A minibinder against a phage protein

The binder covers a surface of the phage protein that joins the N-terminal helix to a hydrophobic patch near the C-terminus, with a cluster of acidic side chains alongside.

Target sequence: MSKIARFSYKALATIYPVTHDDWTNADVYGAPYLINCAWERTDGTATDTNGNEVSNTITVFTELLHNMQPVQRPKNGWMIATGDTTNISDPLVAGANVITGIVEWDMSMFNDTPDYKIVTGG

Starting binder sequence: SLLEILASIWLDLRAFMRDLSDRRQRVPGADSERLRREINEARELYDVMEKLFDDVLDEEEAEEQ

Folding the sequences together gives this model.
């Protein structure tokens, strides 16, 4: 990771792994972890493609690193909060949103590691 | 600051680089020479920005000594 890339992806986000327990019909949350990223948030009320109101959507760009160390790739259905909320074990309390999409870009033509977009909402 | 301005421009360049990556994977190769040229130009600009950022960063650290 170049110095400018590290400086540009200086923000933090917290990812919460989620597993669904069919017996209890409830979600089980794993240990949260950090990523370095650049994120943006759309506050307020928006309308999705079905006419439903959606609020507090975030978009996160990252190389899936924290302090230059690789981190676990998240999955759809996991949750993500802006900032460092690792001291909060419940993502609902932390104000996390459900991850609804993850895009990966091959950046090998630029001699670089893959780039990712994590989206919420929808 | 100048470092923050450079980082903002770099993020825009990164978005363009992502678009080139998408185009490389999605476009049948009818004009592969043009795409190759654009990739090389983006790479050259990225290298210039990386060096400029490093020089500005080094200069600021030296002034803090």
């Amino acid at each position: 990771m170049s110095k400018i890339a590290r400086f540009s992806y200086k923000a933090l986000a917290t990812i919460y792994p989620v597993t669904h327990d069919d017996w209890t019909n409830a979600d089980v949350y794993g240990a949260p972890y950090l990523i370095n990223c650049a994120w943006e948030r759309t506050d307020g009320t928006a309308t999705d493609t079905n006419g439903n109101e959606v609020s507090n959507t975030i978009t996160v760009f990252t190389e899936l690193l924290h302090n230059m160390q690789p981190v676990q790739r998240p999955k759809n259905g996991w949750m993500i909060a802006t900032g460092d909320t690792t001291n909060i074990s419940d993502p609902l309390v932390a104000g996390a949103n459900v991850i609804t999409g993850i895009v990966e870009w091959d950046m090998s033509m630029f001699n670089d590691t893959p780039d990712y977009k994590i989206v919420t909402g929808g | 600051s100048l470092l923050e301005i450079l980082a903002s421009i770099w993020l825009d360049l990164r978005a363009f680089m992502r678009d080139l990556s998408d185009r490389r994977q999605r476009v049948p190769g009818a004009d592969s020479e043009r795409l190759r040229r654009e990739i090389n130009e983006a790479r050259e600009l990225y290298d210039v920005m990386e060096k400029l950022f490093d020089d500005v960063l080094d200069e600021e650290e030296a002034e803090e000594q």

The binder's first helix runs from target F7, past the acidic E63, D112 and D115, to W105, M109 and F110. Its second helix returns from target F110 toward S2, K3 and I4. All structures and outcomes here reflect a computed view of the interface, and none is a laboratory measurement. Each mutant is compared with the parent sequence, meaning the best design up to that point, and its substitutions carry forward only if it ranks higher.

L11M, in the first helix, ranks higher and becomes the parent sequence. Methionine lies against target S8 and Y9 just as leucine does, while binder A7 loses contact with S8. The flexible, unbranched side chain may fit this spot more comfortably, though the contacts alone do not explain the gain.

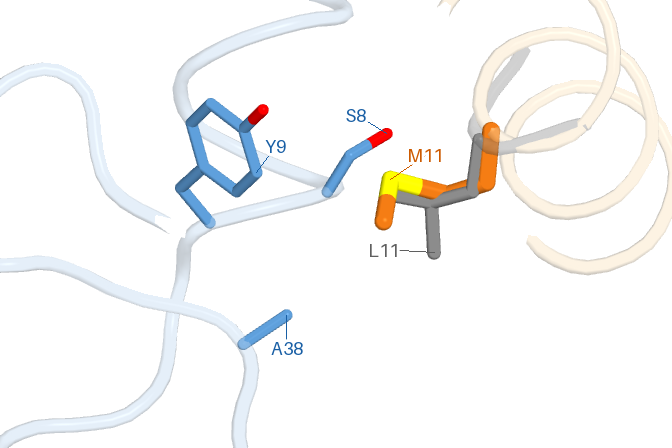
L11M beside target S8, Y9 and A38, with the old side chain gray, the new one orange and target residues blue. These views use one predicted model apiece and draw its polar contacts as dashes; only those that persist from model to model count as bonds in the text.

S21L ranks about level with the parent sequence. On the first helix, serine hydrogen-bonds to the backbone of target D106. Leucine gives up that bond, keeps target W105 and M109, and reaches F110, which binder L20 stops touching. The added hydrophobic contact plausibly just offsets these losses.

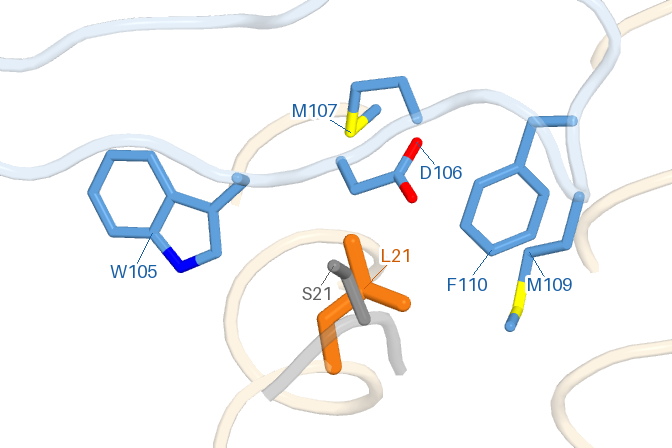
S21L among target W105, D106, M109 and F110.

E50Q, in the second helix, leaves the ranking essentially unchanged. Glutamine rests against target S2 and hydrogen-bonds to it as glutamate does, so this contact appears not to need a negative charge.

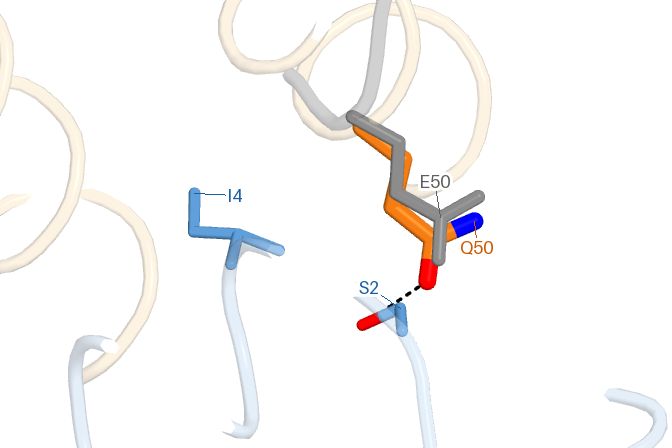
E50Q near target S2 and I4.

Y46K/E50K ranks higher, and both lysines join the parent sequence. Binder Y46, by now only grazing target S2 and D112, gives way to a lysine that lies along D112 and hydrogen-bonds to the backbone of target F110 and N111. Binder K50 still touches S2 but trades its hydrogen bond there for a salt bridge with D112. On the first helix, R14 gains a bond to the target T113 backbone, while W10 loses target S8 and Y9. Positive charge probably suits this acidic loop, although neither substitution can be credited separately.

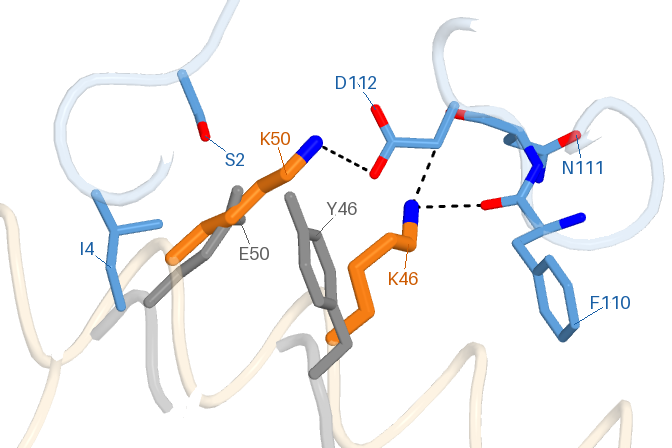
Y46K/E50K with target S2, F110, N111 and D112.

A7S ranks lower. The first-helix alanine sits snugly against target F7 and S8, whereas serine only brushes them. Nearby, binder E4 loses F7 and binder W10 loses target A5. A small nonpolar group seems to suit this spot beside an aromatic ring better than a hydroxyl.

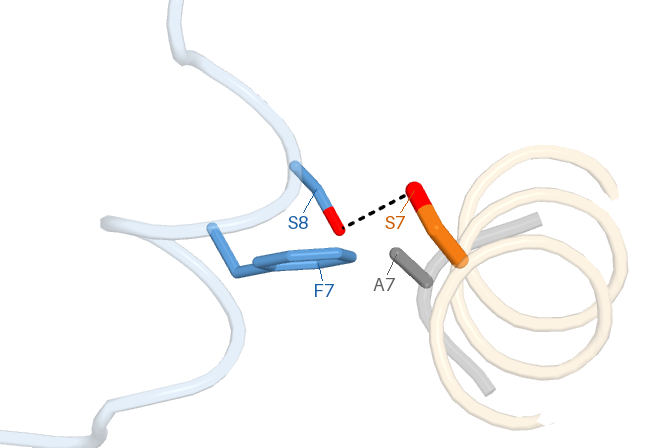
A7S next to target F7 and S8.

The mutant A7S/R36E also ranks lower. This time serine touches target F7 and hydrogen-bonds to S8, yet binder E4 again loses F7. Position 36, on the second helix, has no lasting target contact with either side chain. Since A7S alone ranks lower, the serine is probably enough to explain the result, even with its new bond.

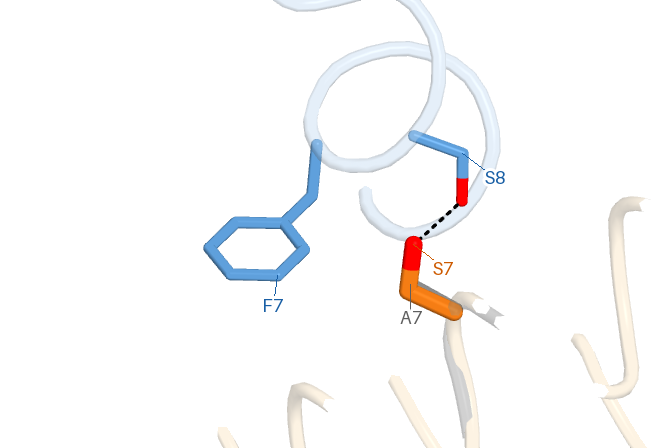
The A7S substitution of A7S/R36E, with target F7 and S8.

With R18H/R43G, the ranking hardly moves. On the first helix, histidine keeps target W105 and M107, loses F61, and replaces the salt bridge to D115 with a hydrogen bond. On the second, glycine gives up arginine's bond to the target M109 backbone and most of its contact with F110. Binder K46 gains a salt bridge to target D112, which may partly compensate. Neither arginine looks indispensable, but the parent sequence retains both.

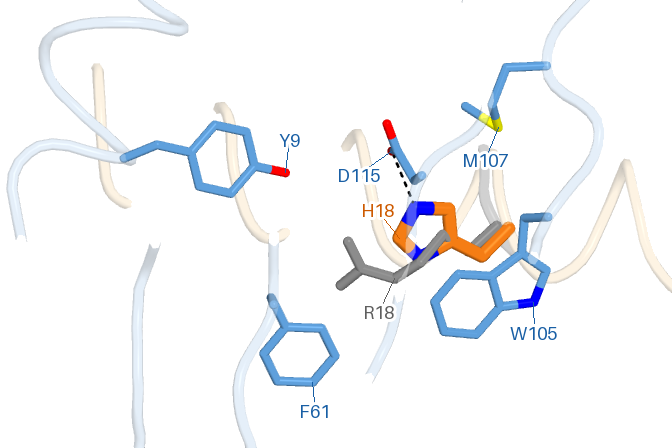
R18H among target F61, W105, M107 and D115.

E4A/L20R ranks far lower. Both first-helix positions largely lose an aromatic partner: target F7 for position 4, and target F110 for position 20. Alanine is probably too short to cover the ring as glutamate's methylene groups do, and arginine brings a charge to a hydrophobic patch. Either or both could account for the drop.

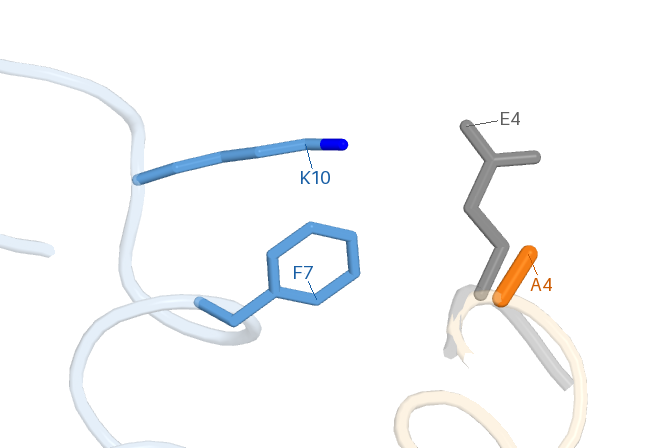
E4A near target F7 and K10.

L6I/M11Q ranks on a par with the parent sequence. Either residue at binder position 6 only skims target I4. Glutamine at 11 loses methionine's close fit with target S8 and Y9, while binder R18 gains a hydrogen bond to Y9. Given the earlier gain from L11M, the contacts do not readily explain this tolerance, though methionine and glutamine share a long, flexible shape.

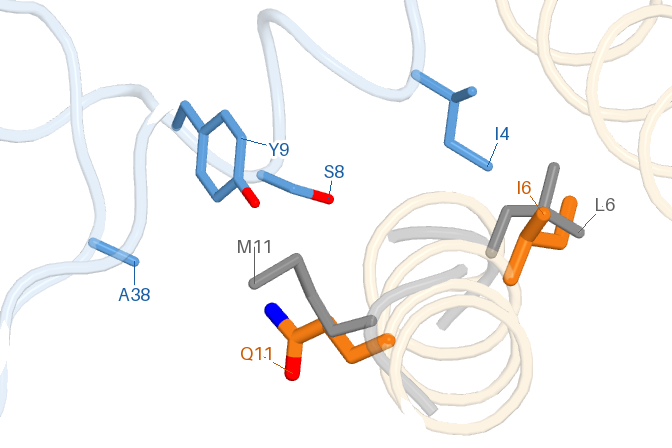
L6I/M11Q with target I4, S8, Y9 and A38.

A lower ranking follows M17Q/F53Y. Glutamine on the first helix still meets target M107 and F110, and tyrosine on the second still meets target K3, I4 and F7. Elsewhere, binder L3 loses F7 and binder A7 loses target S8. Each substitution brings a polar group to a largely hydrophobic contact without gaining a hydrogen bond to the target, a plausible cost that cannot be divided between them.

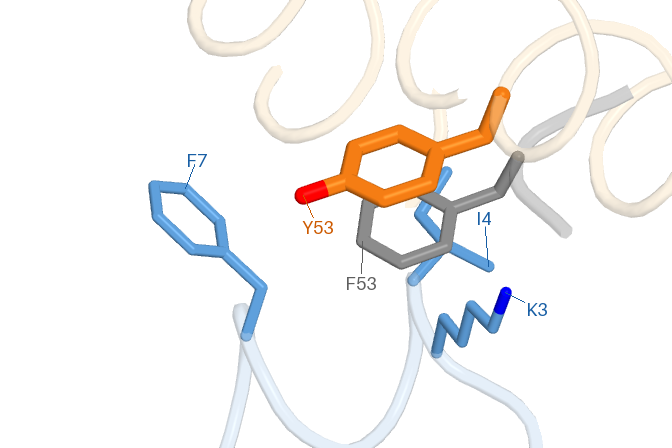
F53Y against target K3, I4 and F7.

E4Q/A7E ranks much lower than the parent sequence. Glutamine at 4 comes away from target F7, and glutamate at 7 touches F7 but no longer S8. Binder M11 also loses target S8 and Y9. A larger, charged residue in alanine's place may disturb the seating of the first helix, although E4Q could contribute. New hydrogen bonds from binder W10 to target S8 and from binder D54 to target S2 evidently do not make up the difference.

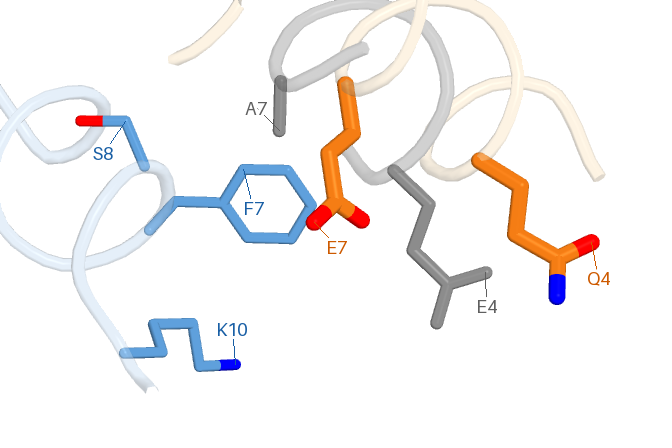
E4Q/A7E beside target F7, S8 and K10.

L20F/K50F likewise ranks far lower. Phenylalanine at 20 keeps leucine's contact with target F110. At 50 it stays against target S2 but cannot form the salt bridge to D112, and binder R18 also loses its close fit against target D115. Lost charge may matter, but earlier designs manage with glutamate or glutamine at 50, so aromatic bulk at either site may be part of the cost.

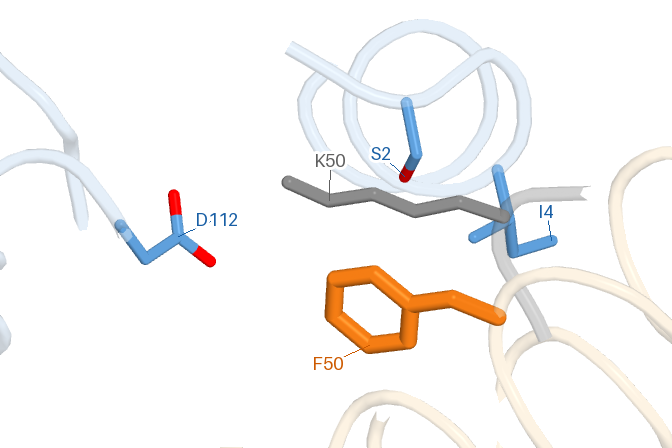
K50F with target S2, I4 and D112.

A7L ranks lower. Leucine preserves the contacts with target F7 and S8, but binder L3 and E4 both lose F7, and binder W10 loses target A5. The larger side chain seems to prop its neighbours away from the target helix. Together with A7S, this suggests that position 7 needs to be both small and nonpolar.

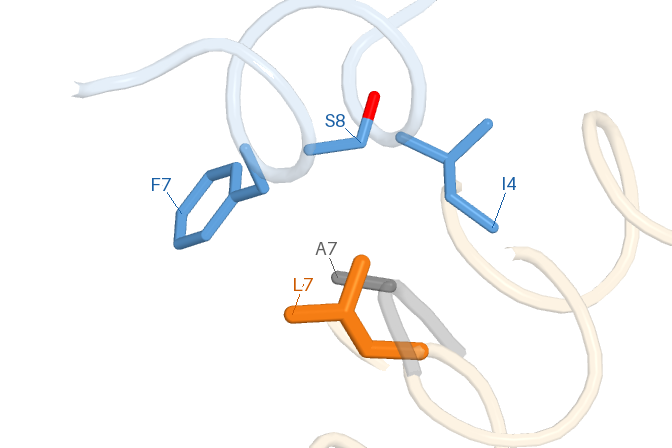
A7L next to target I4, F7 and S8.

The mutant D22M/R43V ranks lower as well. Methionine at 22, late in the first helix, touches target W105 but lacks aspartate's hydrogen bond to it. Valine at 43 keeps target F110 and loses the bond to the M109 backbone. Because R18H/R43G tolerates losing that backbone bond, suspicion falls on D22M or on valine's branched shape, but neither is tested alone.

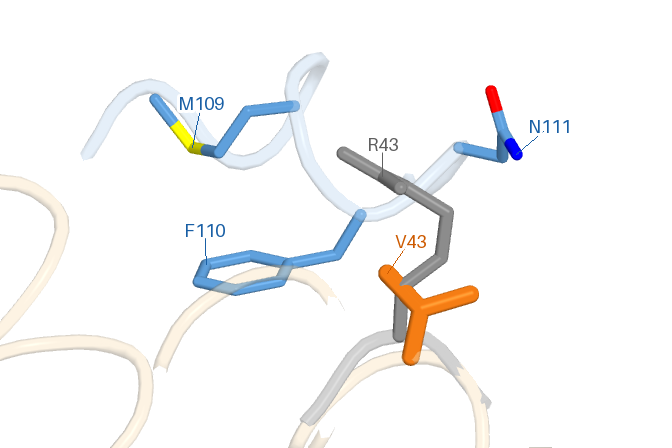
R43V near target M109, F110 and N111.

W10Y makes no appreciable difference to the ranking. Tyrosine keeps this first-helix position against target I4 and A5, adds S8, and hydrogen-bonds to target E63, while binder K46 loses its bond to the target N111 backbone. Either aromatic ring appears adequate, and tryptophan stays in the parent sequence.

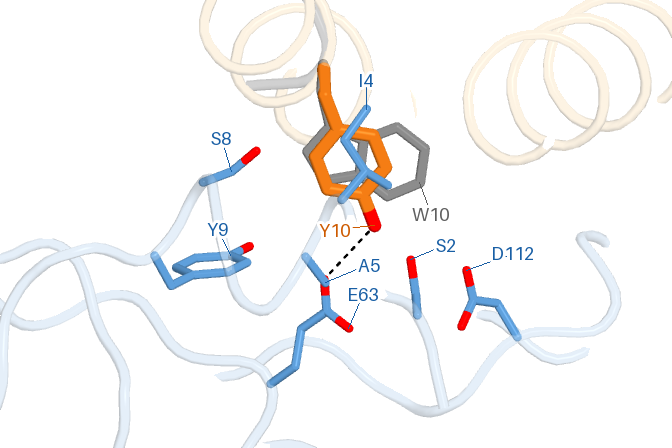
W10Y among target I4, A5, S8 and E63.

N40E ranks about the same as the parent sequence. Neither asparagine nor glutamate at this second-helix position makes sustained contact with the target, which fits the neutral result.

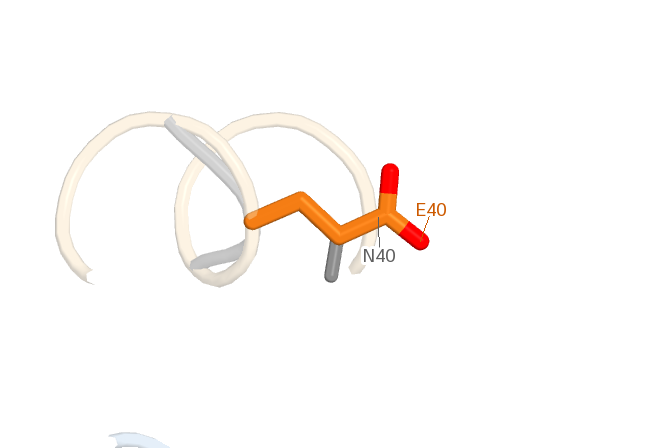
N40E on the binder, with no target residue close enough to be drawn.

L3F/D58E ranks far lower. Leucine at the start of the first helix lies against target F7, and phenylalanine fails to hold that contact. Binder E4 also loses F7, and binder W10 loses target A5. Late in the second helix, D58E removes only a glancing touch on target K3. Disruption around F7 is the likelier cause, though the pair does not isolate it.

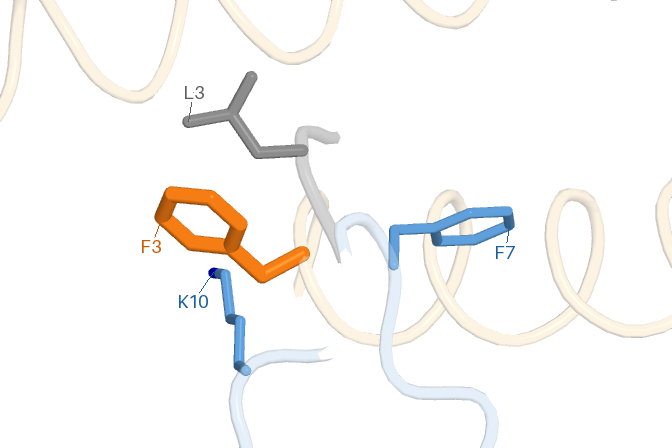
L3F with target F7 and K10.

For S21A/D22K, the ranking is lower. Alanine touches target M109 in place of serine's contact with W105 and bond to the D106 backbone. Lysine loses aspartate's hydrogen bond to W105 and finds no stable partner. S21L loses the D106 bond without penalty, whereas both mutants that replace binder D22 rank lower, which suggests, without proving, that the W105 bond matters.

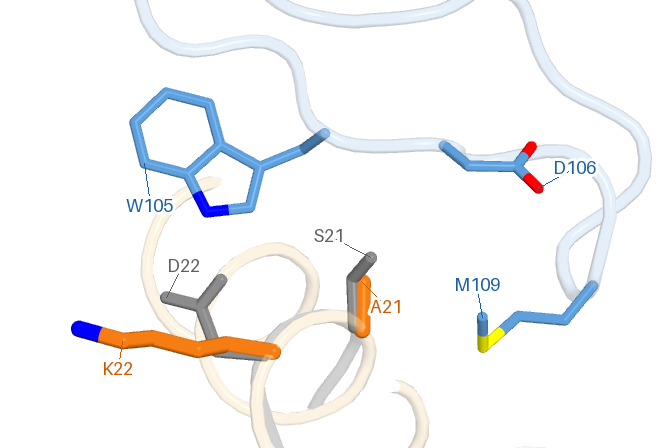
S21A/D22K beside target W105, D106 and M109.

E63A, near the binder's C-terminus, ranks roughly even with the parent sequence. Neither side chain engages the target consistently, so removing this charge appears to matter little.

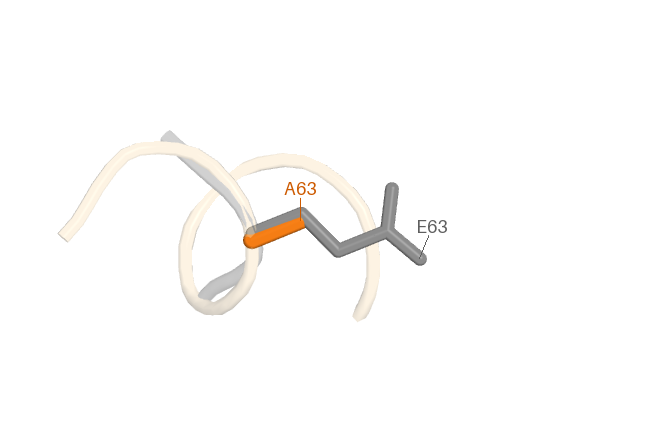
Binder substitution E63A, with no target residue near enough to be drawn.

The best design overall is L11M/Y46K/E50K. It ranks far higher than the starting binder, and its interface is predicted with confidence.

Final binder sequence: SLLEILASIWMDLRAFMRDLSDRRQRVPGADSERLRREINEARELKDVMKKLFDDVLDEEEAEEQ

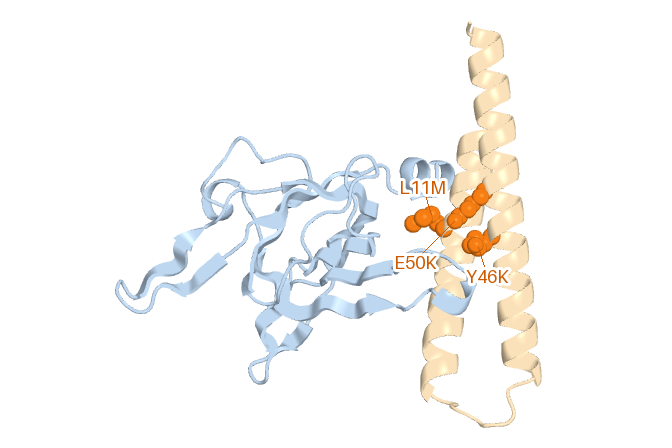
The whole final complex, with the target pale blue, the binder pale orange and the side chains of L11M/Y46K/E50K as orange spheres.

The predictions favor a binder that meets the target's acidic cluster with positive charge and fits closely over the hydrophobic surfaces on either side. Binder R14 forms salt bridges with target E63, D112 and D115, though it is never varied. Binder R18 also pairs with D115, while the lysines at 46 and 50, favored as a pair, engage D112 and the backbone just before it.

At the target's N-terminal helix, the favored arrangement is a small, nonpolar alanine at binder position 7, with binder L3, E4 and F53 gathered around target F7. Position 10 accepts tryptophan or tyrosine, and position 11 does better with flexible methionine than with leucine. At the other end, hydrophobic binder residues M17, L20 and I39 cover target F110 and its neighbouring methionines, while the short polar S21 and D22 hydrogen-bond to the target's D106 backbone and to W105, respectively.

The clearest thing to avoid is extra size or polarity at binder position 7. Paired substitutions also argue, less directly, against loosening the contacts around target F7, placing polar or charged groups on the hydrophobic patches, adding aromatic bulk at binder positions 3, 20 or 50, and replacing binder D22. Binder positions 40 and 63 lie outside the interface, and the substitutions tried there bring no predicted benefit or cost.